The target was cytochrome c6 from Cladophora glomerata.

Target sequence: VDAELLADGKKVFAGNCAACHLGGNNSVLADKTLKKDAIEKYLEGGLTLEAIKYQVNNGKGAMPAWADRLDEDDIEAVSNYVYDQAVNSKW

Starting nanobody (VHH), numbered sequentially along its chain: EVQLVESGGGLVQPGGSLTLSCAASGFIFGILITAWYRQAPGKKRELVAGITRDGKTIYADSVKGRFTISRDNAKNSVYLQMNSLRAEDTAVYYCAALKYNESLGRGRFYWGQGTLVTVSS

In silico complex, binder last:
């Protein structure tokens, strides 16, 4: 994974996602974190880049849809960041 | 809809203090988190602090120990107390709220228009 893409994703995360997901947590639904085990358990499609991108684009429950607020490159970047952080247990 | 209006920005000296306010109006039932973000010139927006419906607080590392977020439910307002201000805190500060809309079955973010904070000698 391109380090520049991950750096861009981190910035998108800090500017958009962090109110709810700082540190890979979930301020709204405490159990539904962005950590590896929680994503495998709760995310439709499991821990895959495609599933993360789908949920970022479309939202679910309290999580808003981001397709109309972030451009395609930003969604790609933040989804890769979340994937990398989760799969490598960096949070 | 929810309207968010920020106030309290201004010019302040390094080491000084300033209190920002975010007043929420409209259909405000269902707000789950209110947060402050900031955007410095030439930089991307970043989280500063947040407060959840149940009162838990969240802070970016860059402001921990200097900024305090609080809420007054009677006034439907959230406050950001900024102490020990530094030049790098200069930014437009935006209030944002995540509201759950039951008829849509989705959260939605609402943003204020921002209030400018300038920290300069």
């Amino acid at each position: 994974v391109d380090a520049e893409l991950l750096a861009d994703g981190k910035k998108v995360f800090a500017g958009n996602c962090a109110a709810c997901h700082l540190g890979g947590n979930n301020s709204v639904l405490a159990d539904k974190t962005l950590k590896k085990d929680a994503i495998e358990k709760y995310l439709e499609g499991g821990l895959t880049l495609e599933a993360i991108k789908y949920q970022v684009n479309n939202g679910k429950g309290a999580m808003p849809a981001w397709a109309d607020r972030l451009d395609e490159d930003d969604i790609e970047a933040v989804s890769n960041y979340v994937y990398d952080q989760a799969v490598n247990s960096k949070w | 809809e929810v309207q968010l209006v920020e106030s309290g920005g201004g010019l302040v000296q390094p080491g000084g203090s300033l209190t920002l306010s975010c007043a929420a109006s409209g259909f405000i039932f269902g707000i789950l988190i209110t947060a402050w973000y900031r955007q410095a010139p030439g930089k991307k927006r970043e989280l500063v602090a947040g407060i959840t419906r149940d009162g838990k607080t969240i802070y970016a590392d860059s402001v921990k120990g200097r900024f305090t977020i609080s809420r007054d439910n009677a006034k439907n307002s959230v406050y950001l107390q900024m102490n020990s201000l530094r030049a790098e805190d200069t930014a437009v500060y935006y209030c944002a709220a995540l509201k759950y809309n039951e008829s849509l079955g989705r959260g939605r973010f609402y943003w204020g228009q921002g209030t400018l904070v300038t920290v300069s000698s």

Every structure and binding outcome described here came from computation, and none was measured.

## Variant 1: R108W

R108W replaced a CDR3 arginine that only grazed the target's P64 and R69. The change was predicted to diminish binding relative to the starting design and was dropped. The tryptophan found no stable partner, while the binder's Y37 lost a hydrogen bond to the backbone of target N16 and its R45 came close to the like-charged target R69. These indirect shifts may explain the loss.

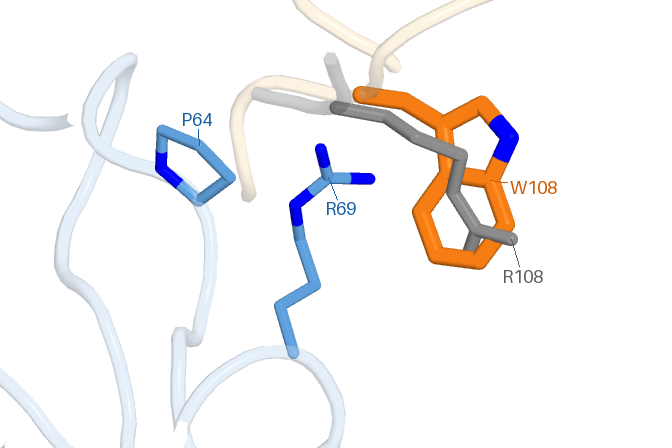
R108W near target P64 and R69, with the old side chain gray, the new one orange and target residues blue. Only one of the repeated predictions is pictured each time, with dashes for its possible hydrogen bonds; a bond that most other predictions lack is treated as absent in the text.

## Variant 2: Y100H, R106T and F109Q

In CDR3, Y100 had packed against target G61 and A62, R106 had hydrogen-bonded to the backbone of target N58 and G59, and F109 had covered target P64 and W66. Together, Y100H, R106T and F109Q diminished predicted binding. H100 made only glancing contact, T106 touched target G59 without the hydrogen bonds, and Q109 kept only its backbone bond to target R69. Lost reach and aromatic surface probably mattered, although no single change could be blamed.

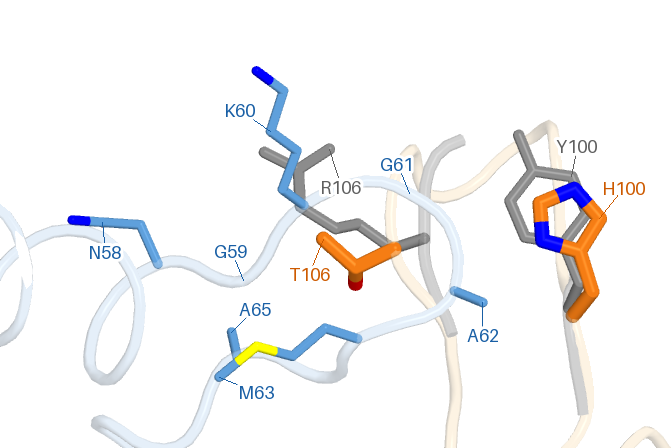
R106T and Y100H beside target N58 through M63 and A65.

## Variant 3: F109L

F109L altered the CDR3 residue that lay against target P64 and W66. Predicted binding was essentially unchanged, and the starting design was retained. Leucine gave up the packing on target P64 but kept that on W66 and the backbone bond to R69, suggesting that a nonaromatic hydrophobic side chain was sufficient here.

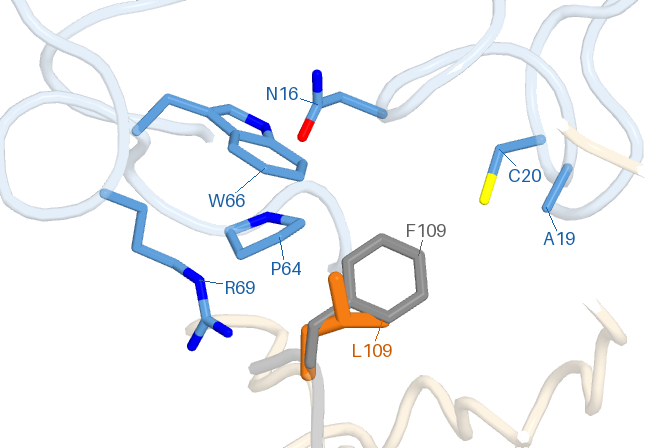
F109L among target N16, A19, C20, P64, W66 and R69.

## Variant 4: N101E and R108E

N101E and R108E added negative charge to CDR3, where N101 had no lasting target contact and R108 brushed target P64 and R69. The pair neither boosted nor diminished predicted binding and was not kept. E108 formed a salt bridge with target R69, while E101 remained unengaged. The binder's R106 lost contacts with target N58, G59 and K60, which may have offset the new charge pairing.

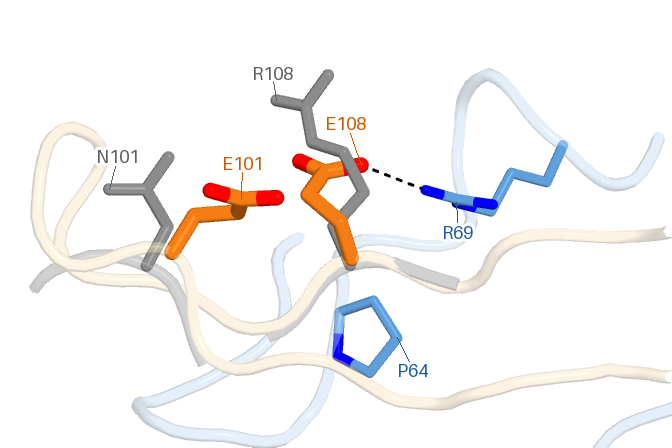
R108E and N101E with target P64 and R69.

## Variant 5: I33Y and G105T

I33Y enlarged a CDR1 residue nestled against target A19, C20 and V28, and G105T replaced a CDR3 glycine that skimmed target G61. Predicted binding diminished sharply. The nanobody could no longer be placed reliably on the target, so there were no new contacts to interpret. Tyrosine may have been too bulky for its site, but the threonine could also have contributed.

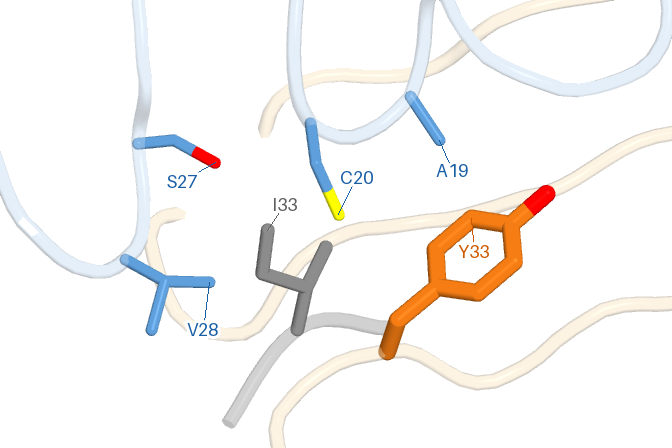
I33Y with target A19, C20, S27 and V28.

## Variant 6: T52Y

In CDR2, T52Y replaced a threonine in light contact with target S27. This change alone was predicted to diminish binding greatly. No dependable binding arrangement emerged, possibly because there was too little room beside the target loop for an aromatic ring.

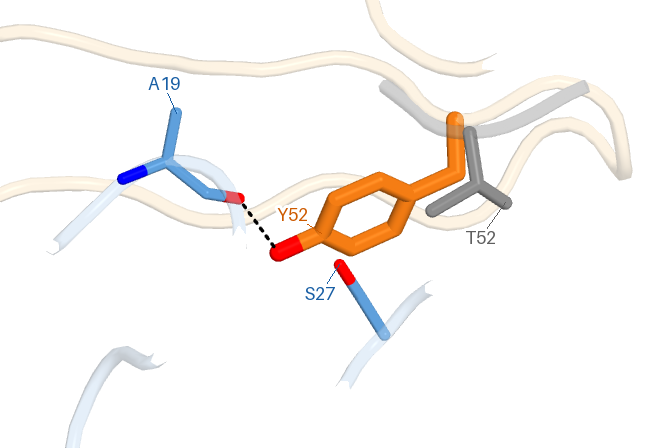
T52Y near target A19 and S27.

## Variant 7: L98M

L98M exchanged the CDR3 leucine resting on target P64. Modelled binding stayed level, so leucine remained. The flexible methionine reached target A62 as well as P64, but the binder's L47 left target L22 and its F109 lost the backbone bond to target R69. Gains and losses appeared to balance.

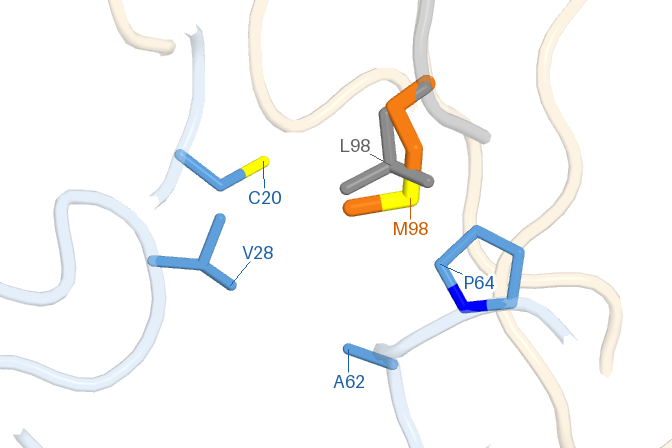
L98M with target C20, V28, A62 and P64.

## Variant 8: I58K

I58K put a charge at the CDR2 position that packed against target L22. It made little difference to predicted binding and was not adopted. Lysine preserved that contact, presumably through the hydrocarbon part of its side chain. Elsewhere, the binder's I33 met target S27, and its F109 lost packing against target P64 and W66.

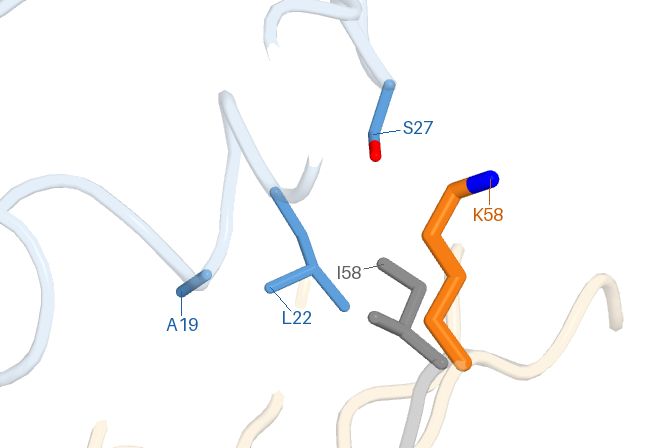
I58K beside target A19, L22 and S27.

## Variant 9: R53S and D54G

R53S and D54G removed the charges from CDR2 residues that had no persistent contact with the target. Binding was predicted to remain about the same, and the starting design stood. Neither replacement engaged the target, consistent with tolerant positions outside the interface, although some contacts shifted elsewhere.

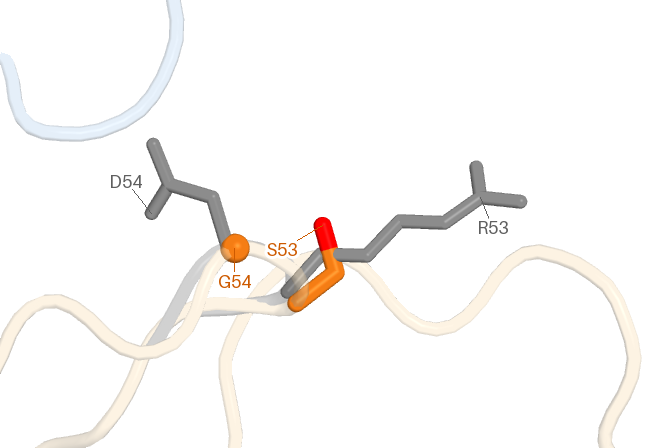
R53S and D54G, with no target residue near enough to be drawn.

## Variant 10: I58W and R106H

I58W altered the CDR2 contact with target L22, and R106H replaced the CDR3 arginine lying along target N58, G59 and K60. Diminished binding was predicted for the combination. W58 spread over target A19, L22 and S27 and hydrogen-bonded to the A19 backbone. H106 bonded to the backbone of target A65 instead of N58 and G59. The new contacts may not have compensated for those of arginine, although the effects of the changes were not separated.

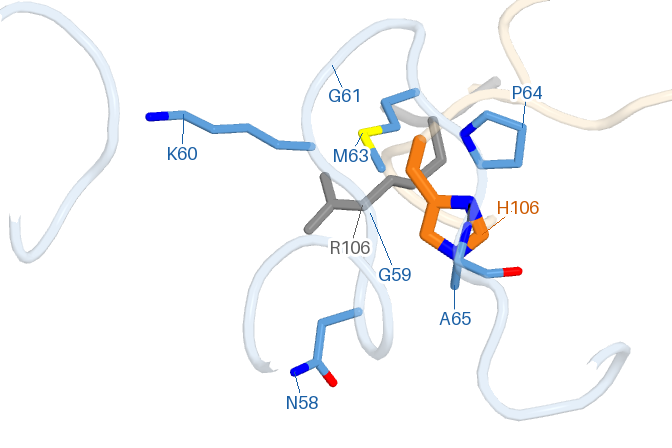
R106H with target N58 through G61, M63, P64 and A65.

## Variant 11: G105P

G105P replaced the CDR3 glycine that lightly touched target G61. It was predicted to boost binding, and this variant became the best design so far. Proline still only skimmed target G61. The binder's I58 gained packing on target A19, whereas G107 lost its bond to target A62 and F109 its packing on target P64. These contacts did not explain the gain; proline may have stiffened the loop in a suitable shape.

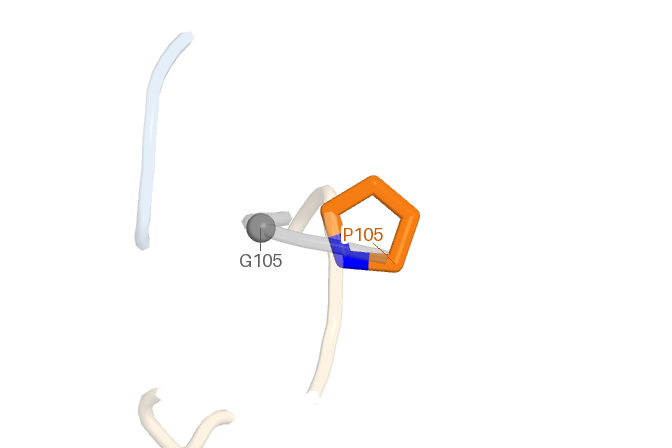
G105P, with no target residue close enough to be shown.

## Variant 12: I33L, R53S and P105G

I33L altered the CDR1 contact with target A19, C20 and V28, R53S changed an unengaged CDR2 residue, and P105G restored glycine next to target G61. Predicted binding was comparable to that of the best design so far, which kept its proline. L33 packed only on target A19, while the binder's G107 and F109 regained target A62 and P64, respectively. Removing proline had no evident cost in this combination, so its benefit may have depended on context.

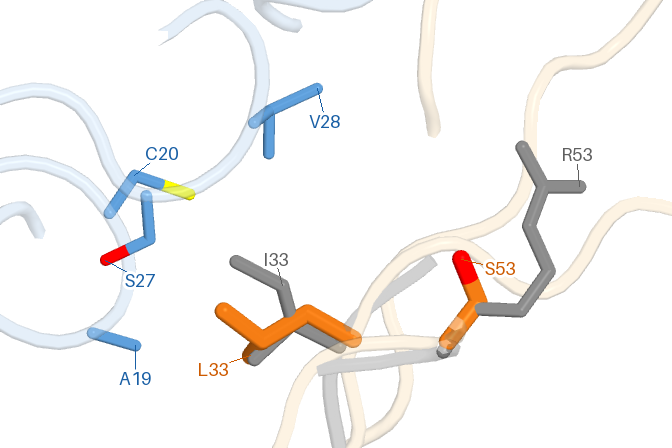
I33L and R53S with target A19, C20, S27 and V28.

## Variant 13: I33V and I58Q

I33V shortened the CDR1 side chain facing target A19, C20 and V28, and I58Q replaced the CDR2 isoleucine that now rested on target A19. The pair boosted predicted binding and was carried forward with G105P. V33 touched only target A19, Q58 packed on target L22, and the binder's F109 also reached target A19. A smaller residue at position 33 may have let its neighbours settle more closely, but neither change was tested alone.

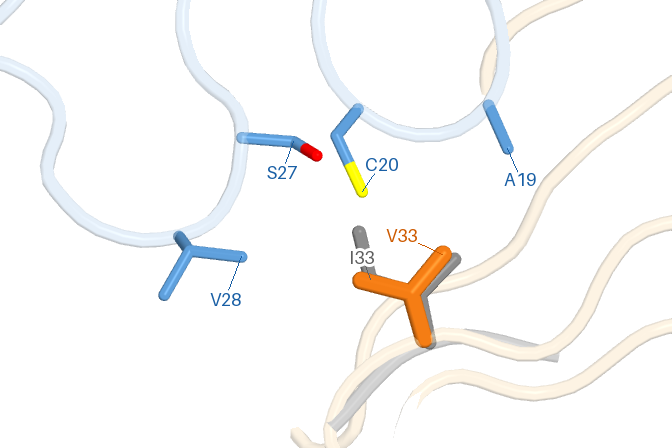
I33V facing target A19, C20, S27 and V28.

## Variant 14: Y100I, G107Q and F109Y

Y100I, G107Q and F109Y all fell in CDR3. Y100 had packed on target G61 and A62, G107 had paired backbone to backbone with the same loop, and F109 had contacted target A19, W66 and R69. The variant was predicted to diminish binding severely. Q107 lost the backbone pairing, I100 retained only target A62, and Y109 packed on target P64 and W66. The binder's R106 also lost its bonds to the target backbone. A side chain at position 107 plausibly obstructed the close approach of the loops, though the other changes may have shared responsibility.

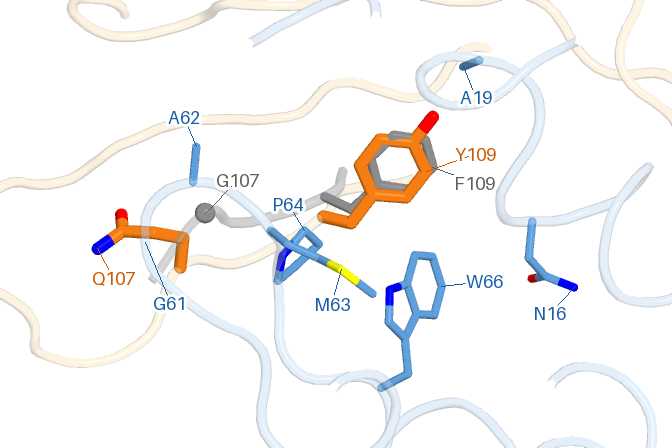
F109Y and G107Q among target N16, A19, G61 through P64 and W66.

## Variant 15: V33L

V33L lengthened the CDR1 side chain that sat against target A19. Predicted binding diminished, and valine stayed. Leucine reached no further target residue, and despite some gains elsewhere, the binder's Y37, R45 and F109 lost contacts with target N16, G15 and A19, respectively. The added bulk may have disturbed the fit along this helical stretch.

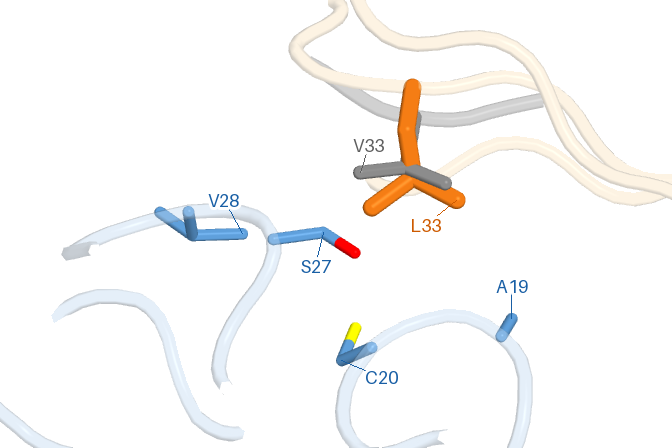
V33L beside target A19, C20, S27 and V28.

## Variant 16: I28T, D54G and S103R

I28T in CDR1, D54G in CDR2 and S103R in CDR3 all replaced residues without stable target contacts. A slight boost in binding was predicted, making this the best design so far. The new residues also stayed clear of the target, so contacts offered no explanation. Altered loop flexibility or a more positive net charge may have contributed.

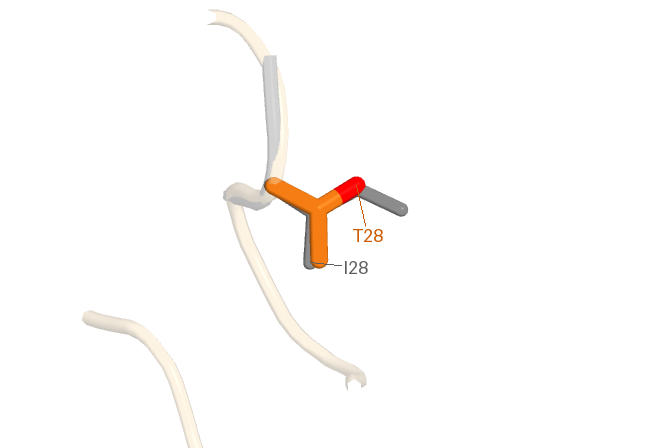
I28T, with no target residue within drawing range.

## Variant 17: V33F

V33F placed an aromatic ring at the CDR1 contact with target A19. It strongly diminished predicted binding. As with the variant containing I33Y, the position of the nanobody became uncertain, supporting the inference that this site could not accommodate a large ring.

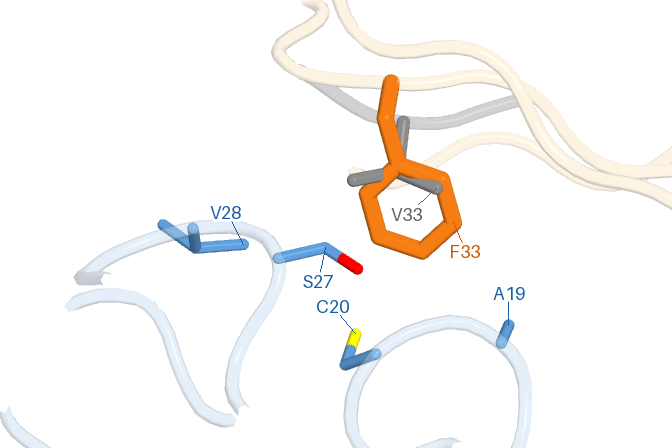
V33F with target A19, C20, S27 and V28.

## Variant 18: V33L in a different background

V33L again replaced the CDR1 valine touching target A19, this time in the design from variant 16. The change was predicted to diminish binding and was discarded. Leucine reached target C20 as well as A19, and the binder's Q58 bonded to the backbone of target A19, but its R108 approached the like-charged target R69. Repulsion may have contributed, although the loss in both backgrounds pointed more simply to a better fit for valine.

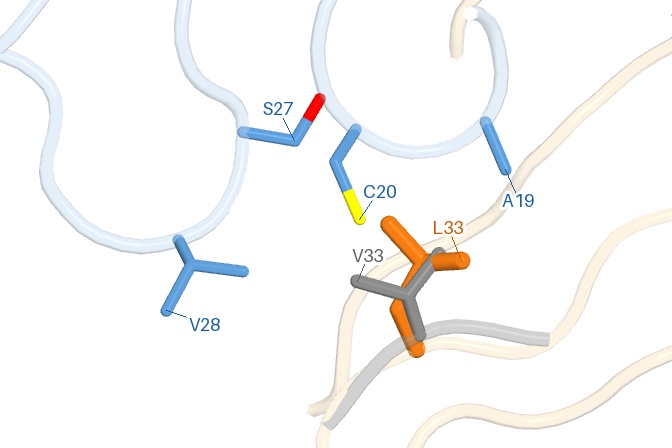
V33L near target A19, C20, S27 and V28.

## The final design

The best design overall was variant 16, which carried I28T, I33V, D54G, I58Q, S103R and G105P. Together these changes were predicted to boost binding greatly over the starting design, and the interface was modelled with confidence.

Final sequence: EVQLVESGGGLVQPGGSLTLSCAASGFTFGILVTAWYRQAPGKKRELVAGITRGGKTQYADSVKGRFTISRDNAKNSVYLQMNSLRAEDTAVYYCAALKYNERLPRGRFYWGQGTLVTVSS

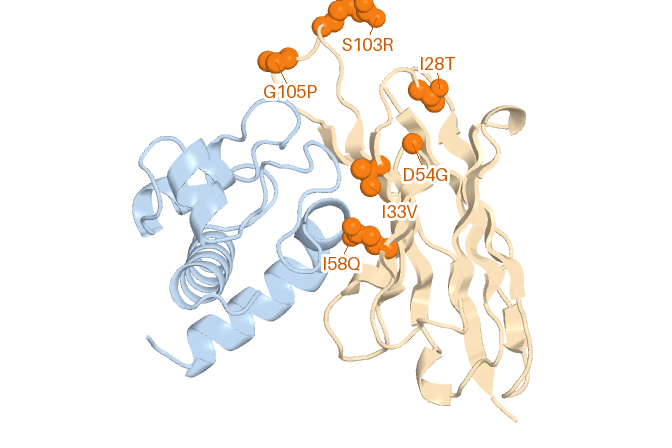
The whole final complex, with the target pale blue, the binder pale orange and side chains that differ from the start shown as orange spheres.

## What the predictions favored

The modelled interface relied partly on the nanobody framework. Its Y37, R45 and L47 hydrogen-bonded to the helical target stretch from A14 to A19, with Y37 and L47 also packing there. These positions were never varied, so their preferences remained unknown.

In CDR3, the predictions favored tyrosine at 100 against target G61 and A62, a long hydrogen-bond donor such as arginine at 106 for the backbone of target N58 and G59, and glycine at 107 for backbone pairing with target G61. The evidence for each came only from combined changes. Hydrophobic side chains suited position 98 (leucine or methionine) against target P64 and position 109 (phenylalanine or leucine) against target W66. Proline at 105 helped when introduced alone.

Near target A19, the predictions favored a compact, branched residue at binder position 33, with valine preferred to leucine, while position 58 accepted isoleucine, lysine or glutamine beside target L22. They argued against aromatic rings at binder positions 33 and 52, tryptophan at 108, and combinations that replaced R106 or G107.